Fitting a nanobody to a Pseudomonas DUF6957 protein

How can a nanobody cover a surface where oily and aromatic side chains lie close to charged ones? Burying the first kind is usually favorable, while taking water from the second has a cost. Our target, a DUF6957 family protein from Pseudomonas, poses this problem across a site built from strands, helices and loops.

Target sequence: MRFDWSAAPSMAMNGMNASLDEAIDRVQARYLNRSFCVVRDWVWIEFAAQLTVAGGLASQGLSPHVVVAITILHDSQDRFRLGRGVRTSFLVDYEAPGYFITQNTVYVLMGAGRRIQVPFMSEYLFF

Starting nanobody: QVQLVESGGGLVQAGGSLRLSCAASGSISSLDPMGWYRQAPGKQRELVAAIIAGTVLAYADSVKGRFTLSRDNAKNTVYLQMNSLKPEDTAVYYCNVFQFRMYWGQGTQVTVSS

This is the structural model for those sequences.
Amino acid sequence: MRFDWSAAPSMAMNGMNASLDEAIDRVQARYLNRSFCVVRDWVWIEFAAQLTVAGGLASQGLSPHVVVAITILHDSQDRFRLGRGVRTSFLVDYEAPGYFITQNTVYVLMGAGRRIQVPFMSEYLFF
Amino acid sequence: QVQLVESGGGLVQAGGSLRLSCAASGSISSLDPMGWYRQAPGKQRELVAAIIAGTVLAYADSVKGRFTLSRDNAKNTVYLQMNSLKPEDTAVYYCNVFQFRMYWGQGTQVTVSS
């Protein structure tokens, strides 16, 4: 049985407004020696976690947020083919404009995107 | 294990309309993006429109205002309503779902004559 998220509210959210080359220069300068991935066409998913799950993530420095992006513009580690999608691991920190930071990768969220809140995590958790 | 079945393509005169359908089978969440890409002869496959959890993520600039993407979660089906069709819209249209990888349908031909 699958929970239907079709009625979940969504909000517009803005990421970085820059050319691809400028975005690459900025992330390299700001996050020295970090792997990074520049994406477009993204949604920030905030999971409404039960208190025990949220506490477990927080003890690891994580928040129950991920990004799903269907368009990769650039990957500093050349791990993904361009034009494919990515689903991030949990958020460590967010820094405006558009730096979604995970343990291994800084995701640069380009342009306009969406943010949705989802009341259950069980089907979609990455652990 | 995901199967995608496209339908609704065909030949239409410029200015006309078509509605594409794509039914997905297998284990799919409404949080798995679904959408349409297209590929014209001699061109790369390009994103046309994509939707997650009832929210459209993107439309290609060339189709904004003319195409509308919607999703019926009960049927795991996406619909692309294509209005005011132009010869430049001629392409094979591919349904897509993104889980851990991209899954593709077989494609459906759309031909717009002048």

All structures and binding effects here come from computation rather than measurement. Residues are numbered sequentially along each chain, not by an antibody scheme. Each design makes one or more swaps in the template, the best nanobody so far, and is compared with it.

Design 1. Problem: What happens with isoleucine in place of Leu31, in the binder's CDR1? Solution: Predicted affinity decreases sharply. Leu31 nestles against the target's Trp5, Val118 and Tyr124, with a backbone hydrogen bond to Tyr124, whereas the variant cannot be placed reliably. The two side chains are equal in size and similarly oily, so the position of the branch probably matters.

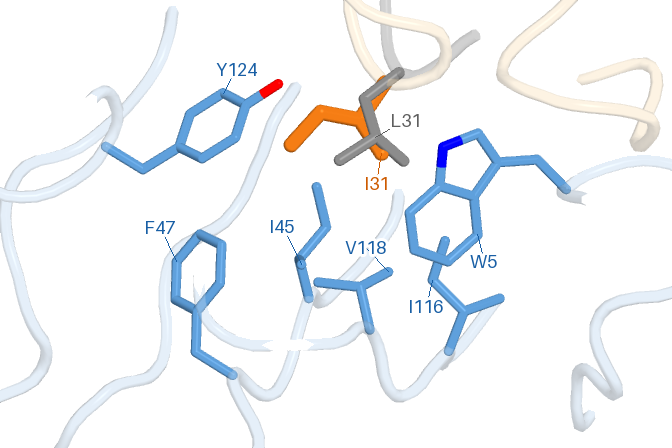
Isoleucine in place of Leu31 near target Trp5, Val118 and Tyr124, with the old side chain gray, the new one orange and target residues blue. These views use one predicted model apiece and draw its polar contacts as dashes; the text follows the consensus of the predictions, so the two can differ.

Design 2. Problem: How does arginine in place of Phe98, in CDR3, fare? Solution: There is a large decrease in predicted affinity. The binder's phenylalanine lies over target Val68, Gly85, Val86 and Arg87, and with arginine no convincing complex emerges. A positive charge plausibly suits neither the valines nor the neighboring Arg87.

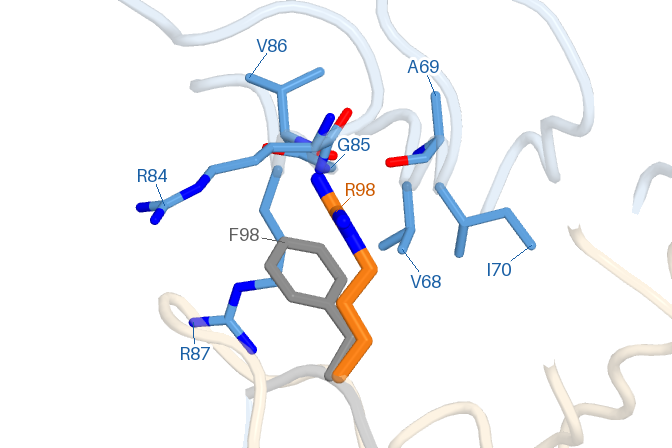
Arginine in place of Phe98, overlaid on the template's pose, with target Val68, Gly85, Val86 and Arg87.

Design 3. Problem: What follows from glycine in place of Leu31 together with tyrosine in place of Leu57, in CDR2? Solution: Predicted affinity decreases steeply, and the binding arrangement becomes uncertain. Glycine removes the side chain that meets target Trp5, Val118 and Tyr124, while tyrosine may crowd target Val43 and Ile70, where Leu57 rests. Either swap could be responsible.

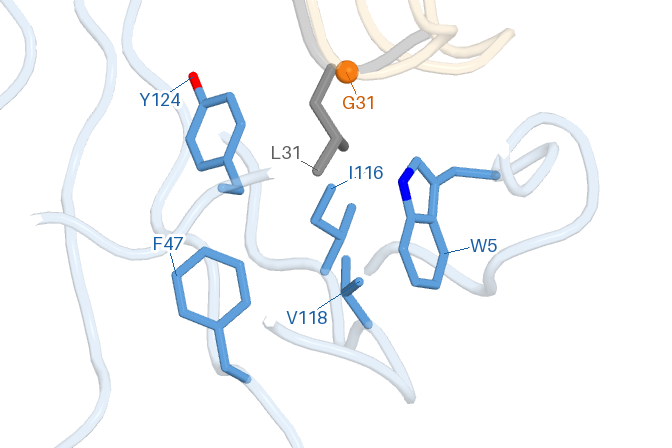
Glycine in place of Leu31, overlaid on the template's pose, with target Trp5, Val118 and Tyr124.

Design 4. Problem: What about valine in place of Ser30, in CDR1? Solution: Predicted affinity increases, and this design becomes the template. Both side chains lean on the target's Trp5. The partner is the same, but valine's methyl groups probably make a better neighbor for the indole ring than serine's hydroxyl does.

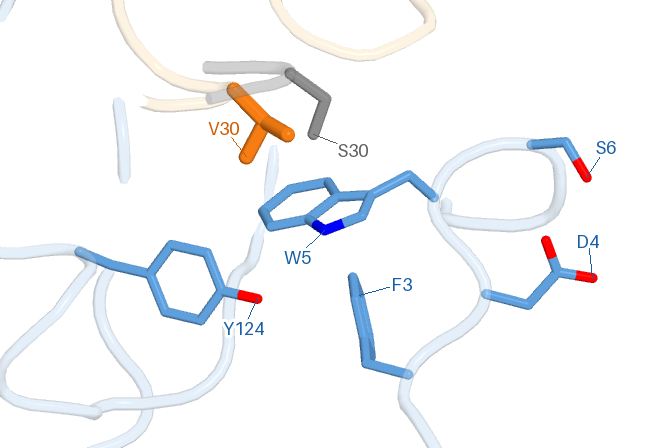
Valine in place of Ser30, with target Trp5 and Tyr124.

Design 5. Problem: What comes of leucine in place of Ile52, in CDR2, with histidine in place of Gln99, in CDR3? Solution: The pair increases predicted affinity, and both swaps join the template. Ile52 touches target Val43, while Leu52 also reaches Ile45 and Val68, and binder Leu31 gains contact with Ile45. His99 has no steady partner. Target Arg87 loses its backbone hydrogen bonds with binder Gln99 and Leu31 and its salt bridge with binder Asp32, and binder Phe98 leaves Val68. Fuller packing on the strands may outweigh these losses, though neither swap is tested alone.

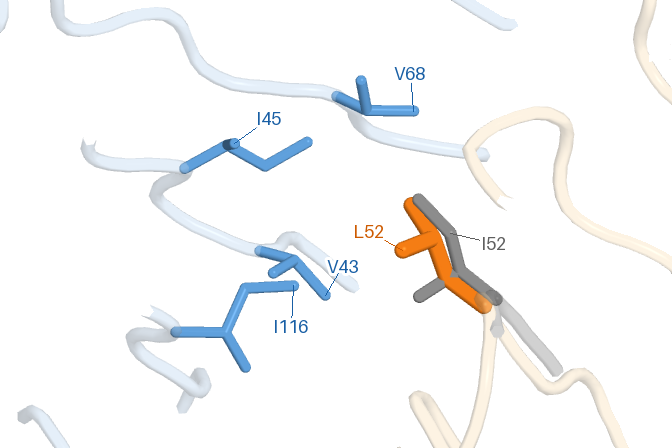
Leucine in place of Ile52, with target Val43, Ile45 and Val68.

Design 6. Problem: What does serine in place of Phe98 do? Solution: It greatly decreases predicted affinity. The template's ring covers target Gly85 and Val86, but serine only grazes Gly85. Glycine leaves the loop's backbone exposed, and a broad, flat side chain probably covers it much better than a small polar one.

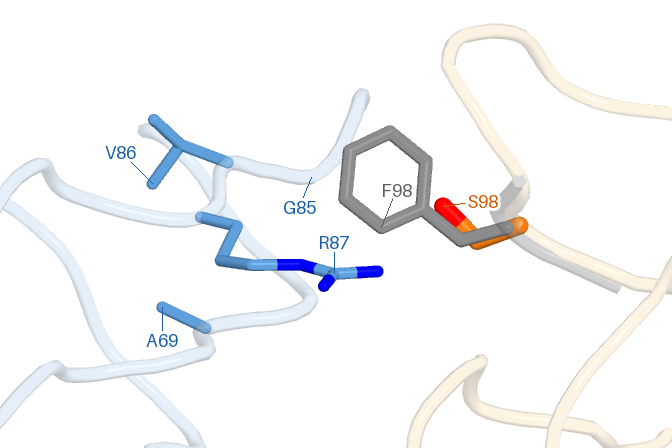
Serine in place of Phe98, with target Gly85 and Val86.

Design 7. Problem: What should we expect from aspartate in place of Pro33, in CDR1? Solution: Predicted affinity decreases markedly. Proline sits against target Val68 and Ile70, and the variant finds no dependable fit. Burying a carboxylate against these oily residues is likely costly, and the loop may also miss proline's rigidity.

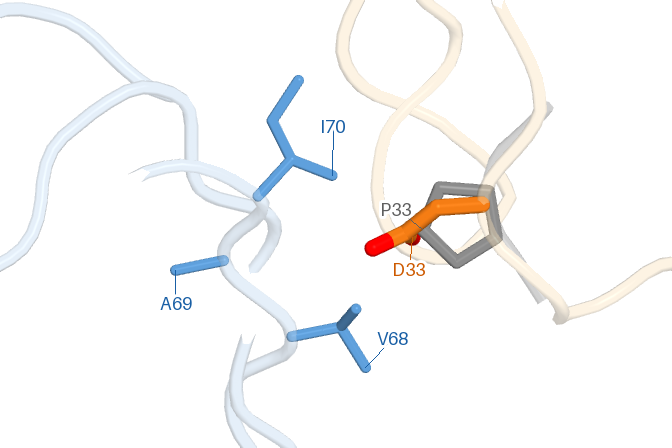
Aspartate in place of Pro33, overlaid on the template's pose, with target Val68 and Ile70.

Design 8. Problem: And glutamate in place of Pro33, combined with asparagine in place of Leu52? Solution: The decrease in predicted affinity is large, with no trustworthy model of the complex. In the template, these two residues together cover target Val43, Ile45, Val68 and Ile70. Both swaps offer polar groups to side chains that cannot hydrogen bond, a likely mismatch, although their effects cannot be separated.

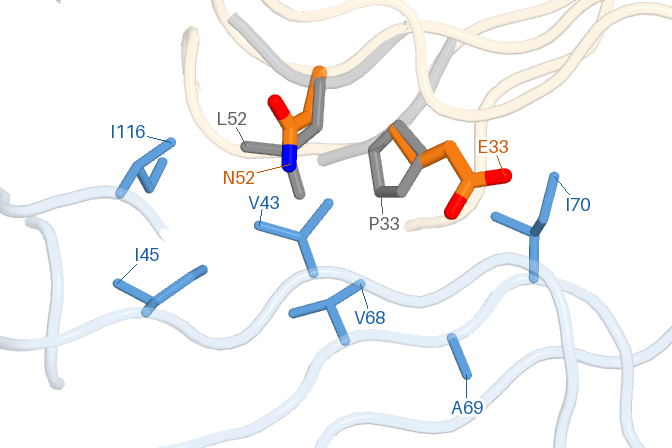
Glutamate in place of Pro33 and asparagine in place of Leu52, overlaid on the template's pose, with target Val43, Ile45, Val68 and Ile70.

Design 9. Problem: What is the effect of aspartate in place of Gly54, in CDR2? Solution: Predicted affinity decreases sharply. Glycine only brushes target Trp5, whereas aspartate rests against it and hydrogen bonds to the backbone of target Ser6. The salt bridge from binder Asp32 to target Arg87 also returns. These gains do not explain the result. Perhaps the loop needs glycine's backbone freedom, or the charge is costly here.

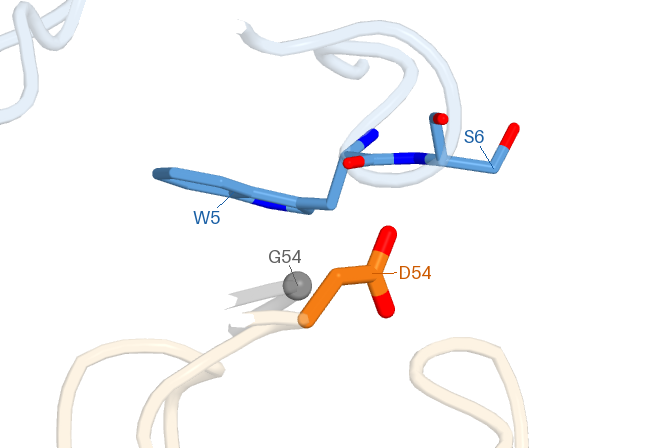
Aspartate in place of Gly54, with target Trp5 and Ser6.

Design 10. Problem: How does tryptophan in place of Phe100, in CDR3, compare? Solution: Predicted affinity is essentially unchanged, and the template keeps phenylalanine. Either ring meets the target's Phe127, so the position seems to have room for extra bulk without rewarding it.

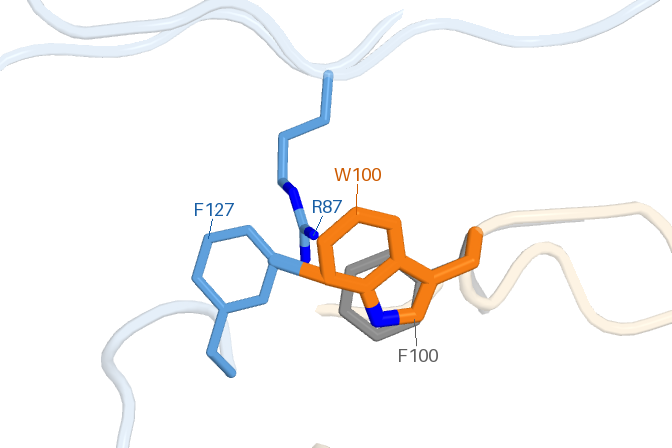
Tryptophan in place of Phe100, with target Arg87 and Phe127.

Design 11. Problem: What happens with glutamine in place of Val30 and tryptophan in place of Leu52? Solution: Together they decrease predicted affinity greatly, leaving the nanobody's placement in doubt. In the current template, Val30 touches target Trp5 and Tyr124, and Leu52 fits among target Val43, Ile45 and Val68. Glutamine may be too polar, tryptophan too bulky, or both.

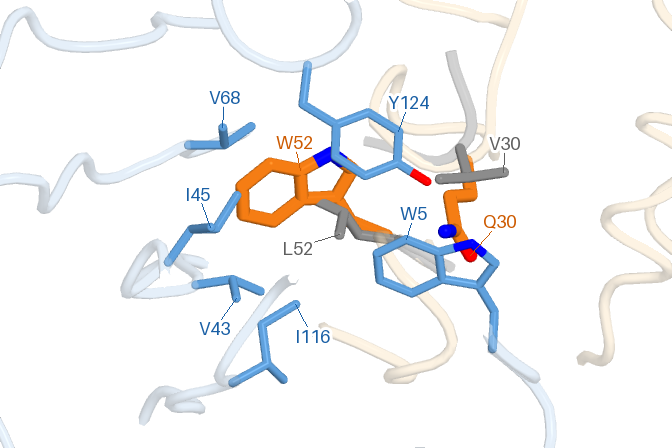
Glutamine in place of Val30 and tryptophan in place of Leu52, overlaid on the template's pose, with target Trp5, Val43, Ile45, Val68 and Tyr124.

Design 12. Problem: What about leucine in place of Pro33, alongside aspartate in place of Val56 in CDR2? Solution: Predicted affinity decreases steeply, and no clear binding arrangement appears. Pro33 contacts target Val68 and Ile70, while Val56 hardly reaches target Arg114. Leucine keeps position 33 oily, so proline's shape may matter, but the new charge at 56 could also be the cause.

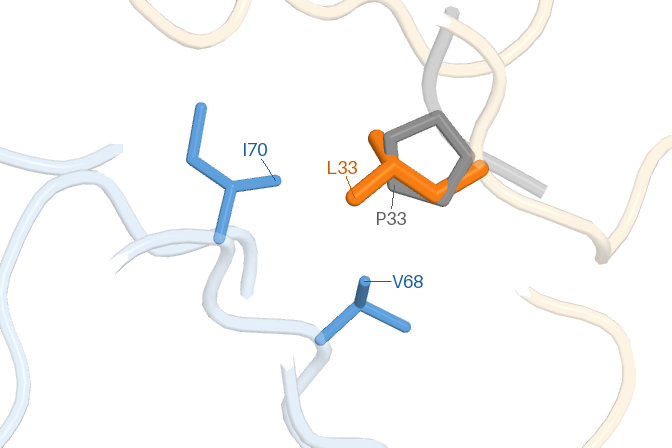
Leucine in place of Pro33, with target Val68 and Ile70.

Design 13. Problem: Where do leucine in place of Val30 and histidine in place of Thr55, in CDR2, take us? Solution: They bring a large decrease in predicted affinity. Leu30 keeps target Trp5 but loses Tyr124. Thr55 lies against target Ser10 and Arg114, while histidine trades Arg114 for Ile116 and hydrogen bonds to Ser10 and the backbone of target Ala8. The lost packing may outweigh the new bonds, but the contacts do not single out either swap.

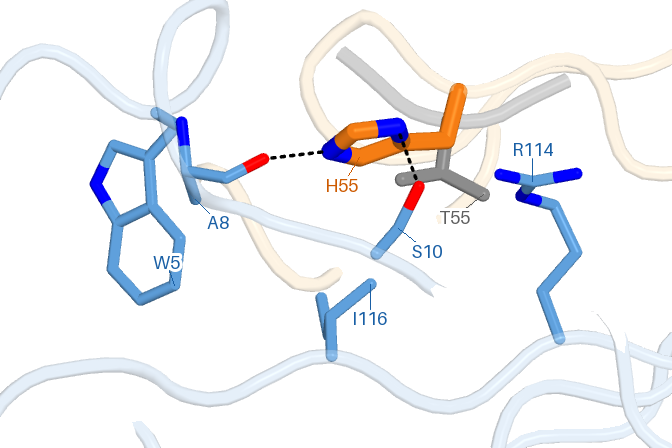
Histidine in place of Thr55, with target Ala8, Ser10, Arg114 and Ile116.

Design 14. Problem: What does glutamate in place of Gly54 do? Solution: Predicted affinity decreases greatly. Glycine has only a glancing contact with target Trp5, yet the variant cannot be positioned with confidence. Both acids fare poorly here, which could reflect their charge or simply the presence of a side chain.

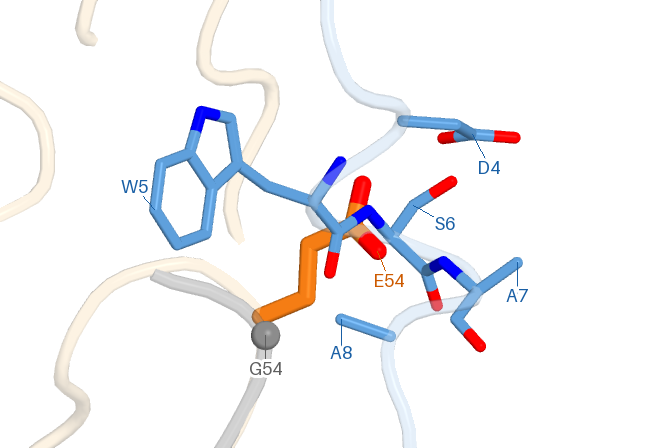
Glutamate in place of Gly54, overlaid on the template's pose, with target Asp4, Trp5 and Ser6.

Design 15. Problem: How does isoleucine in place of Phe98 fare? Solution: A sharp decrease in predicted affinity follows. The ring that covers target Gly85 and Val86 is gone, and no reliable complex is modelled. Taken with arginine and serine, this suggests that the position needs phenylalanine's flat shape as well as its oiliness.

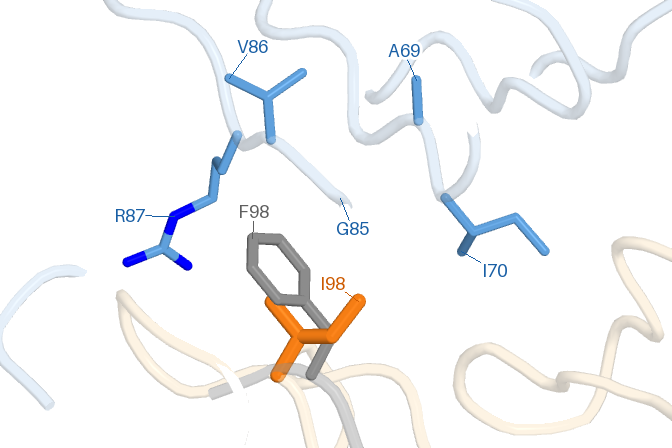
Isoleucine in place of Phe98, with target Gly85, Val86 and Arg87.

The best overall is design 5, with valine in place of Ser30, leucine in place of Ile52 and histidine in place of Gln99. Its predicted affinity is far above the starting nanobody's, and its interface is modelled with moderate confidence.

Final nanobody: QVQLVESGGGLVQAGGSLRLSCAASGSISVLDPMGWYRQAPGKQRELVAAILAGTVLAYADSVKGRFTLSRDNAKNTVYLQMNSLKPEDTAVYYCNVFHFRMYWGQGTQVTVSS

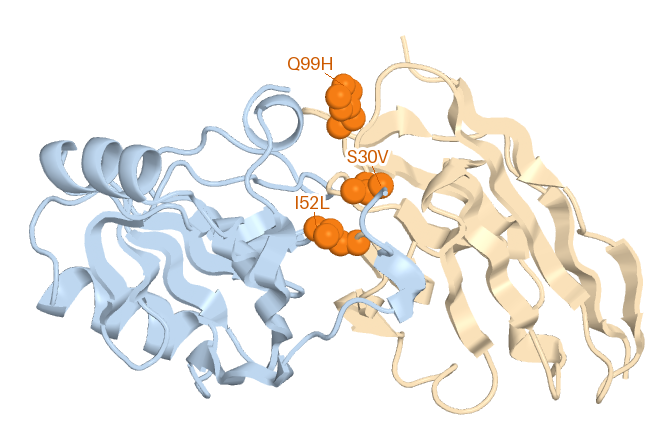
The whole final complex, with the target pale blue, the binder pale orange and side chains that differ from the start as orange spheres.

What, then, does this target want? The predictions favor closely fitted nonpolar side chains. Binder Val30 and Leu31 meet target Trp5 and Tyr124, binder Pro33 and Leu52 cover the oily strands, and binder Phe98 lays a ring over target Gly85 and Val86. The support for Leu52 comes only in company with His99, and either phenylalanine or tryptophan serves at binder position 100.

The predictions also favor keeping the binder's Gly54. They argue against acids at binder positions 33 and 54, isoleucine at 31, and giving up the ring at 98. In these models, extra hydrogen bonds and salt bridges are no assurance of improvement, and nonpolar fit appears to count for more.